# Varying a minibinder against a DUF3791 domain-containing protein

The surface covered by this minibinder was a mostly helical face of a DUF3791 domain-containing protein from Eubacteriales, where hydrophobic side chains lay among polar and charged ones. All structures and binding effects described here were computed, so experiments might show something different.

Target sequence: MEDSENDKNLMIVEAIEGYARNHNMKPCEVFLLFRNNGIIELLRSQYKTLHTQSMEESIYFVEDILRRVLDAK

Starting binder sequence: MAEEANRPVKANISYLKSMFAKILSEVEATGVTSENAKKVKSYLKELLAKKGPITRSELYDLLILLVRLKDSTTNEDLKKVAGKYVEIVFDILD

Structure prediction before any mutation:
């Protein structure tokens, strides 16, 4: 259980770092963007699927969801 | 976004300083002298010496160093220490 939580946290941090590189943002800004738009919670809930994919695929997933969330505002 | 990152962490400053000192002590107790262990220890010393509140950006930087330490080390005691504090620090930031 706690080991799984650490693996989720590692995946989340890696997604933040990858997104930050792809979008020329500082990682802390990305962390706040993700938290404020429910992406941290989304990544935790989808861990079982996402950890079996490449990080590139996970970042694409986040980009798609975040686009939809921001457009709806 | 940048303004929010510069805001103080909501957690009590005495609690944060106690946690930083405890992390430093536990990392030192493992005896690991890798580059990533040195970076974590050096940054913790900076946070302990800082006057005034700890910002969200500063605590996030500690989180990253701990994640990298956990990922890179082959020392099981250090993996457990880094993993424990990754969870605690992430919870404070979240």
């Amino acid at each position: 259980m706690e080991d799984s939580e650490n693996d989720k946290n590692l995946m989340i941090v890696e997604a933040i770092e990858g997104y930050a590189r792809n979008h020329n943002m500082k990682p802390c800004e990305v962390f706040l963007l993700f938290r404020n738009n429910g992406i941290i919670e989304l990544l935790r809930s989808q861990y079982k699927t996402l950890h079996t994919q490449s990080m590139e695929e996970s970042i694409y997933f986040v980009e798609d969801i975040l686009r939809r969330v921001l457009d709806a505002k | 976004m940048a303004e929010e990152a510069n805001r103080p962490v909501k957690a009590n400053i005495s609690y944060l300083k106690s946690m930083f000192a405890k992390i430093l002590s536990e990392v030192e107790a493992t005896g690991v002298t890798s580059e990533n262990a040195k970076k974590v220890k050096s940054y913790l010393k900076e946070l302990l010496a800082k006057k005034g509140p700890i910002t969200r950006s500063e605590l996030y930087d500690l989180l990253i160093l701990l994640v990298r330490l956990k990922d890179s080390t082959t020392n099981e005691d250090l993996k457990k220490v880094a993993g424990k504090y990754v969870e605690i620090v992430f919870d404070i930031l979240d």

The 94-residue binder met this surface through its N-terminal end and its fourth and fifth helices. Each step mutated the parent, meaning the best design up to that point, and was compared with it.

## Step 1: L63I

With L63I, the binder was predicted to hold the target less tightly. Leu63, on binder helix 4, had only grazed target Val13, and the variant could not be placed reliably. Isoleucine branches next to the backbone and may have fitted the helix less well, but the contacts did not settle the cause. The starting design remained the parent.

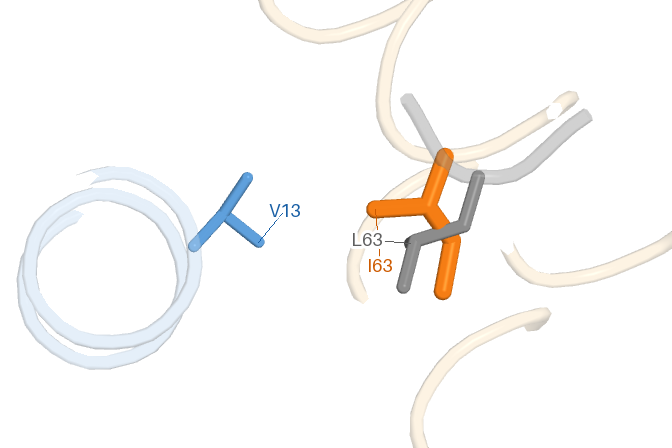
L63I beside target Val13, with the old side chain in gray, the new one in orange and the target in blue. In every panel, a dashed line is a polar contact in that particular model; the discussion ignores those that don't recur across predictions.

## Step 2: F90Y

The F90Y variant had lower predicted affinity than the parent. Phe90, on binder helix 5, had nestled among target Asn9, Ile12, Phe31 and Ile40, whereas tyrosine gave no dependable binding geometry. Burying a hydroxyl is costly unless it finds a hydrogen-bond partner, a plausible problem in this largely nonpolar site. Phe90 was kept.

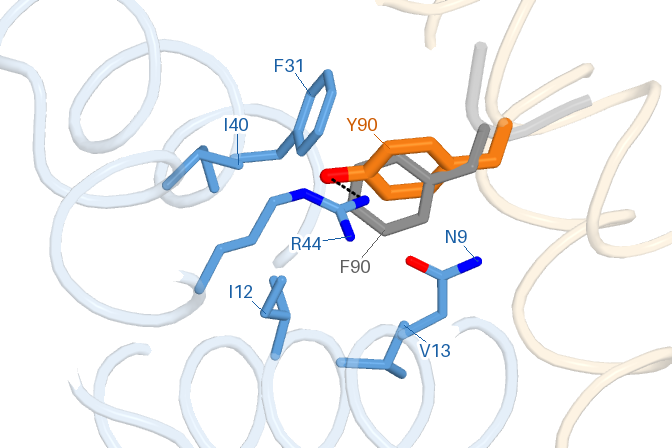
F90Y among target Asn9, Ile12, Val13, Phe31, Ile40 and Arg44.

## Step 3: D94W

When D94W was introduced, modelled binding weakened. Asp94, at the binder's C-terminus, had formed a salt bridge with target Arg44. Tryptophan removed the side-chain charge and may have been too bulky, although the variant's placement was too uncertain to tell. The mutation was dropped.

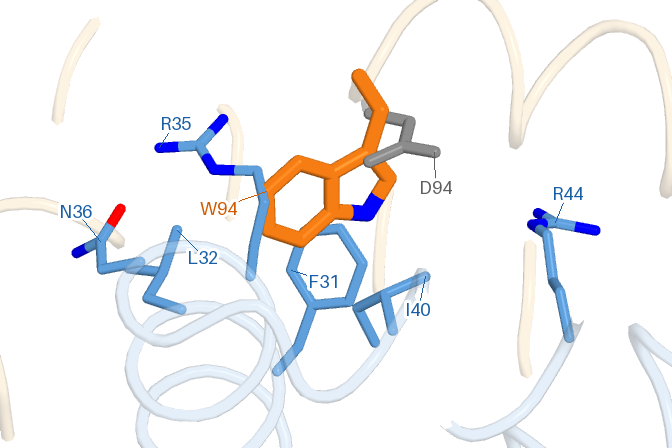
D94W laid onto the parent's pose, near target Phe31, Arg35, Ile40 and Arg44.

## Step 4: R56I

The binding prediction for R56I was a large gain. Arg56, on binder helix 4, had held its positive charge near target Arg35. Isoleucine merely brushed target Cys28 and Leu32, and binder Phe90 lost its packing against target Phe31, so the benefit probably came more from relieving repulsion than from adding contact. This variant became the parent.

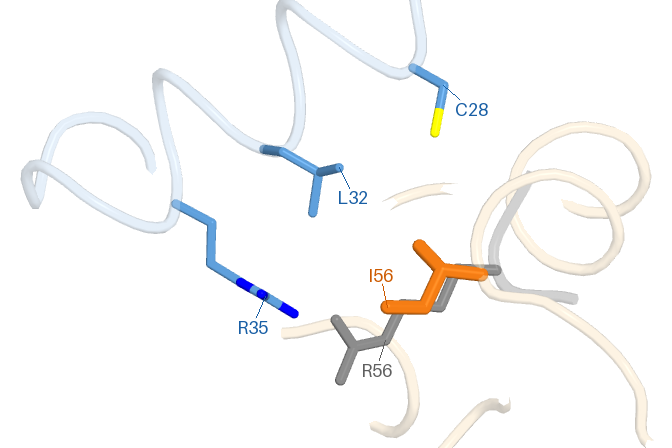
R56I beside target Cys28, Leu32 and Arg35.

## Step 5: A5G

The binder carrying A5G fell short of the parent in predicted binding. Ala5, on binder helix 1, had lightly touched target Cys28 and Leu32. Glycine kept only the touch on Leu32, and binder Met1 came away from target Leu33. Glycine's flexibility may also have loosened the helix. Ala5 stayed.

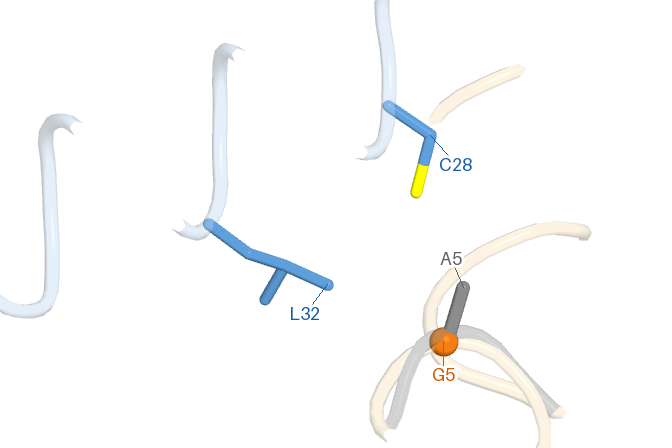
A5G near target Cys28 and Leu32.

## Step 6: L93Q

L93Q seemed to diminish computed affinity sharply. Leu93, on binder helix 5, had rested against target Phe31 and made a backbone hydrogen bond to target Arg35. Glutamine kept only a glancing contact with Arg35, and the binder shifted, rearranging its packing around target Leu32. A polar amide was probably a poor partner for the aromatic ring. The parent was retained.

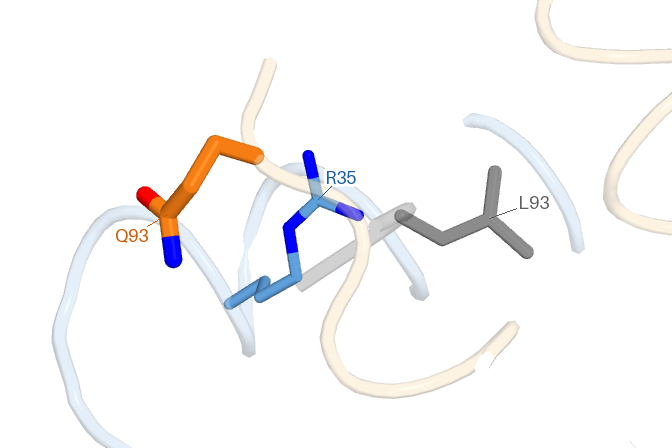
L93Q near target Arg35, with the old binder laid onto the new pose.

## Step 7: M1Q and E4W

With M1Q and E4W together, the binder was expected to bind far less avidly. Binder Met1 had lain against target Leu32 and Leu33, whereas glutamine found no lasting contact. On binder helix 1, Trp4 still met Leu32 but gave up the glutamate's salt bridge to target Arg35 and hydrogen bond to target Asn36. The loss could not be assigned to either mutation alone, and neither was kept.

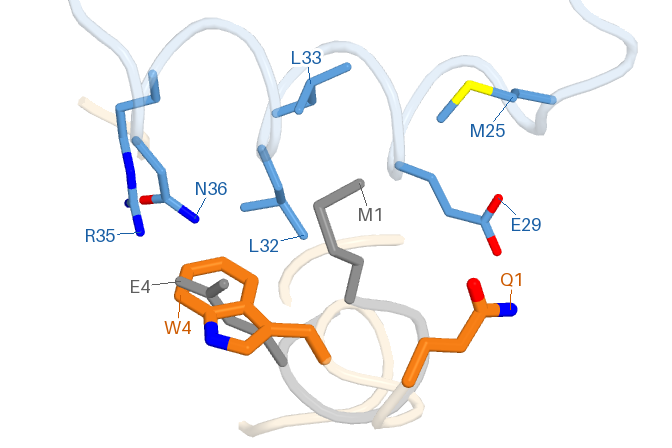
M1Q and E4W near target Glu29, Leu32, Leu33, Arg35 and Asn36.

## Step 8: L93F

In the L93F variant, predicted affinity decreased. Phenylalanine preserved the packing on target Phe31 and the backbone hydrogen bond to target Arg35. Elsewhere, despite some new packing, binder Asp94 lost its salt bridge, binder Met1 left its hydrophobic partners, and binder Glu87 approached the like-charged target Glu5. Accommodating the larger ring may have strained the wider interface, and Leu93 stayed.

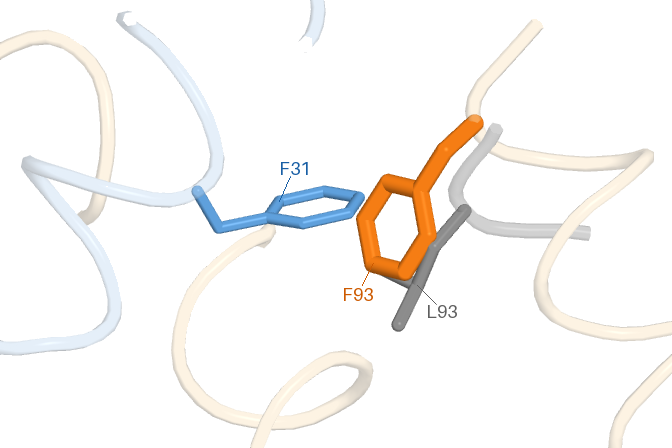
L93F beside target Phe31.

## Step 9: S57F and E87R

Introducing S57F and E87R weakened modelled binding. On binder helix 4, Phe57 packed against target Cys28, which serine had only skimmed. On binder helix 5, Arg87 lost the glutamate's hydrogen bond and close fit with target Asn6. Binder Ile64 and Lys70 also loosened from target Val13 and Asn6, respectively. The mutations' separate effects were unknown, and both were discarded.

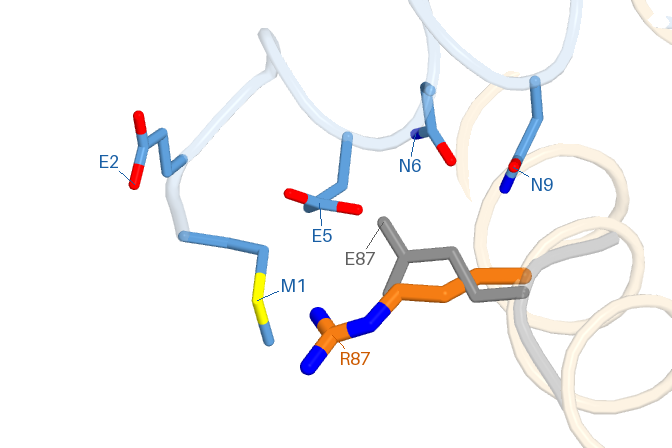
E87R near target Met1, Glu2, Glu5, Asn6 and Asn9.

## Step 10: D94M

The computed verdict on D94M was a gain in binding. The binder's last residue traded its salt bridge with target Arg44 for packing against target Phe31, Arg35 and Ile40. Binder Val86 also settled onto target Asn9, while binder Met1 lost its contacts. Slender, flexible methionine may have fitted a hydrophobic patch that rigid tryptophan could not, repaying the loss of the charge pair. D94M joined R56I in the parent.

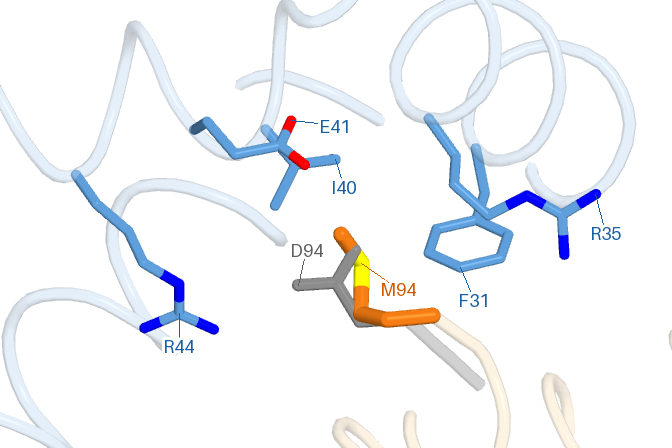
D94M among target Phe31, Arg35, Ile40, Glu41 and Arg44.

## Step 11: M94Q

Carrying M94Q, the binder underperformed the parent in predicted binding. Glutamine hydrogen-bonded to target Arg44, and binder Met1 regained its contacts, but the packing of position 94 on target Phe31, Arg35 and Ile40 disappeared. Because glutamine and methionine are similar in length, the comparison suggested that nonpolar character mattered here. Met94 was kept.

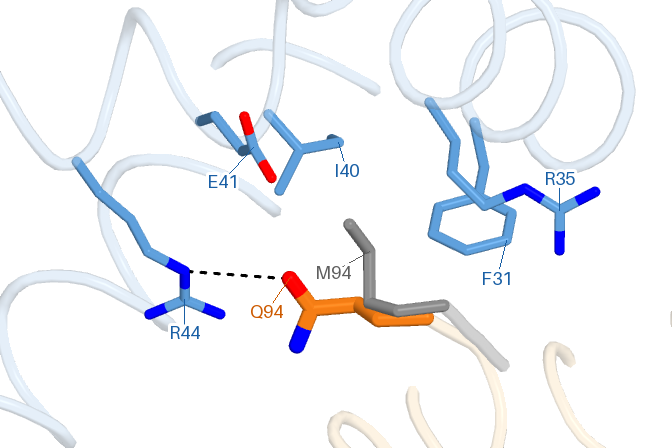
M94Q among target Phe31, Arg35, Ile40, Glu41 and Arg44.

## Step 12: M1S and I64V

M1S and I64V together appeared to enhance modelled affinity. Binder Ser1 brushed target Glu29 and Leu32, where methionine had no stable contact, and Val64 on binder helix 4 packed against target Val13 as isoleucine had. Along that helix, Ser57, Tyr60 and Val67 gained packing on target Cys28, Ile16 and Leu10, respectively. The smaller valine may have let the helix sit closer, but neither mutation was tested alone. Both were carried forward.

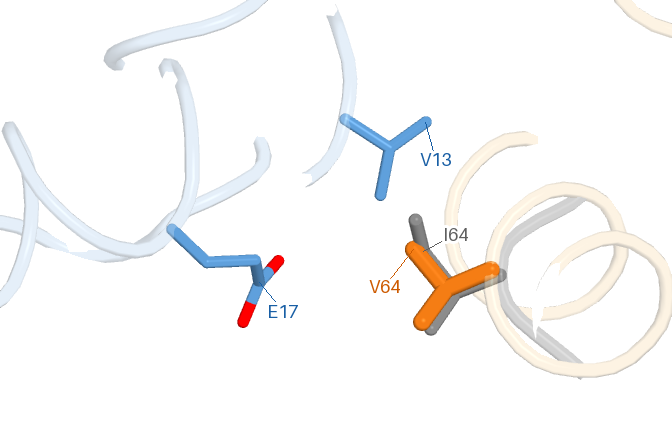
I64V beside target Val13 and Glu17.

## Step 13: S57A

With S57A, the binder was predicted to bind much as before. Alanine sat against target Cys28 just as serine had, and binder Gly83 gained a backbone hydrogen bond to target Asn6. The serine hydroxyl appeared dispensable, but removing it brought no clear advantage, and the parent stood.

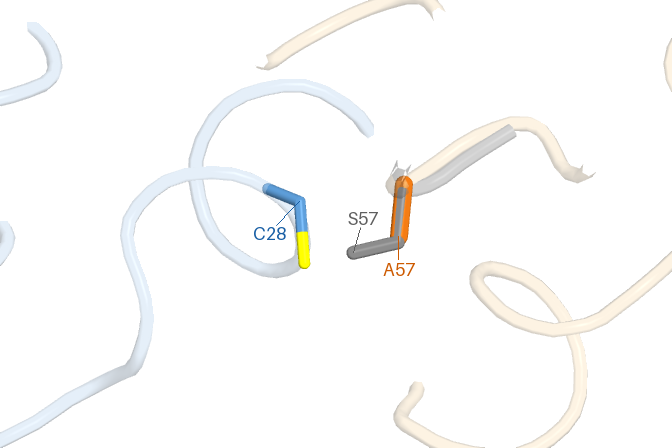
S57A beside target Cys28.

## Step 14: E4H

The E4H variant roughly matched the parent in computed affinity. Histidine only grazed target Leu32 and lost the glutamate's polar links to target Arg35 and Asn36. However, neighboring binder Glu3 took up a salt bridge with Arg35, which may have compensated. Glu4 was retained.

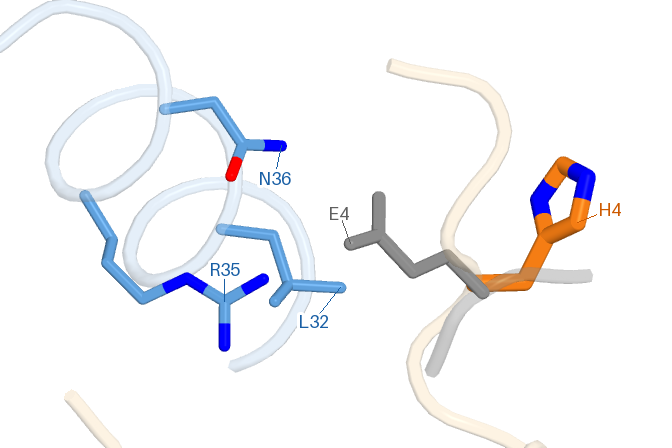
E4H near target Leu32, Arg35 and Asn36.

## Step 15: D71Y

When D71Y was introduced, predicted binding stayed about the same. Asp71, on binder helix 4, had leaned on target Leu10. Tyrosine kept that contact, packed against target Asn6, and hydrogen-bonded to the target backbone at Asn6 and Asp7 and to the Asp7 side chain. Binder Val67 meanwhile lost its packing on target Val13, possibly offsetting these additions. The mutation was not adopted.

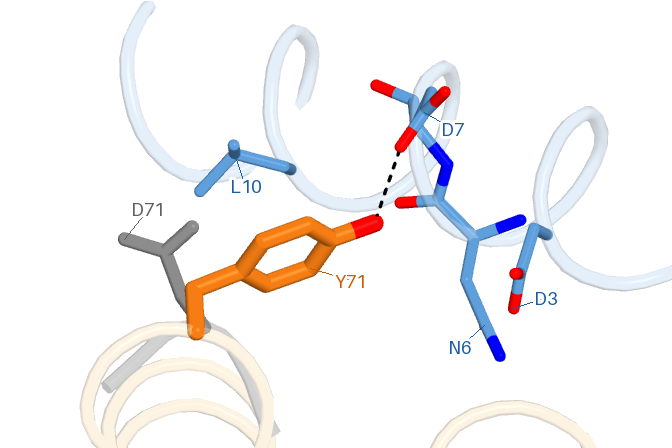
D71Y among target Asp3, Asn6, Asp7 and Leu10.

## Step 16: E87N

The binding prediction for E87N was essentially no change. In this parent, binder Glu87 made only faint contacts near the target's N-terminus. Asparagine hydrogen-bonded to target Asn6 and Asn9, while packing elsewhere was both gained and lost. Such bonds often just replace bonds to water, which could explain the even result. The parent was unchanged.

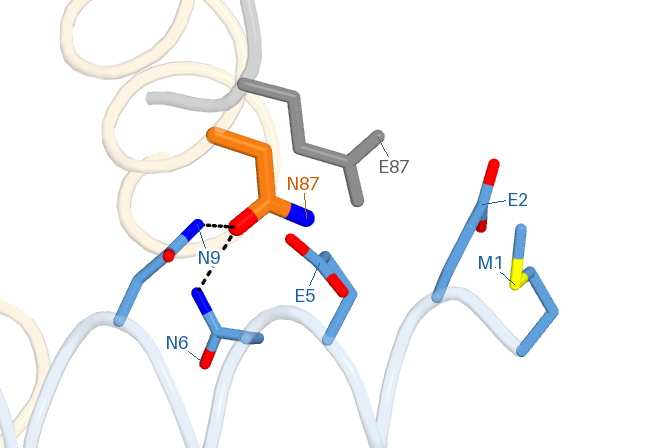
E87N near target Met1, Glu2, Glu5, Asn6 and Asn9.

## Step 17: R68A and E87V

The binder carrying R68A and E87V was about level with the parent in modelled binding. On binder helix 4, Ala68 gave up the arginine's salt bridge with target Glu17, while binder Val87 lightly touched target Asn6 and Asn9. The bridge thus seemed nonessential, although opposing effects of the two mutations could not be excluded. Neither was kept.

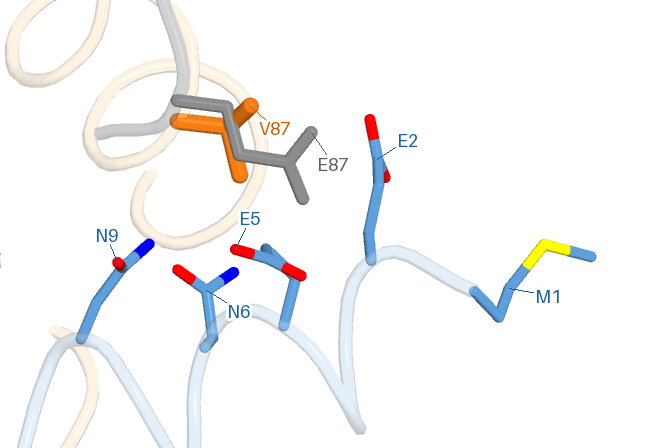
E87V near target Met1, Glu2, Glu5, Asn6 and Asn9.

## Step 18: E87D

E87D seemed to leave predicted affinity intact. Like asparagine, aspartate replaced the glutamate's loose contacts with hydrogen bonds to target Asn6 and Asn9. Among other adjustments, binder Val86 lost its packing on Asn9, and binder Asp71 left target Leu10 and neared the like-charged target Glu14. Gains and losses may again have balanced, and Glu87 stayed.

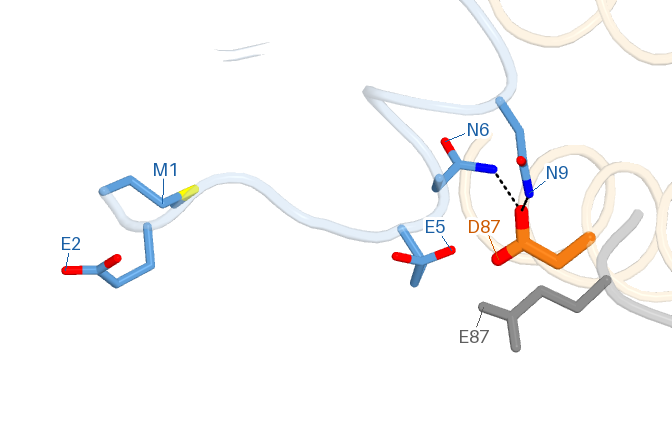
E87D near target Met1, Glu2, Glu5, Asn6 and Asn9.

## The design with M1S, R56I, I64V and D94M

The highest-ranked design was the parent established in step 12. It was predicted to bind far better than the starting binder, and its interface was modelled with confidence.

Final binder sequence: SAEEANRPVKANISYLKSMFAKILSEVEATGVTSENAKKVKSYLKELLAKKGPITISELYDLLVLLVRLKDSTTNEDLKKVAGKYVEIVFDILM

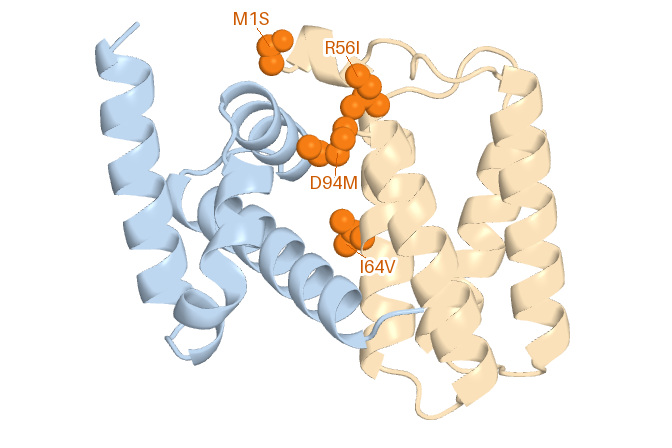
The whole final complex, with the target in pale blue, the binder in pale orange, and the M1S, R56I, I64V and D94M side chains as orange spheres.

## What the predictions favored for this target

The predictions favored closely fitted, largely nonpolar side chains along the binder's fourth and fifth helices. Binder Tyr60, which was never varied, covered target Ile16, Pro27, Cys28 and Phe31 and hydrogen-bonded to target Glu17. The compact binder Val64 and Val67 lay over target Val13, with Val67 also reaching Leu10. Toward the binder's C-terminus, the preferred residues were phenylalanine at 90, leucine at 93 and methionine at 94, around target Ile12, Phe31 and Ile40. The bulkier or more polar alternatives tried there all ranked lower.

Near target Arg35, the models preferred neutral isoleucine to arginine at binder position 56, and the best variants supplied an acidic partner from binder Glu4 or Glu3. They also favored keeping binder Ala5 and Leu63 over glycine and isoleucine, respectively. Binder positions 57, 68, 71 and 87 were more tolerant, apart from the pairing of S57F with E87R, and extra hydrogen bonds there brought no predicted benefit. The main things to avoid were a positive charge facing target Arg35 and polar or oversized side chains on the patch around target Phe31.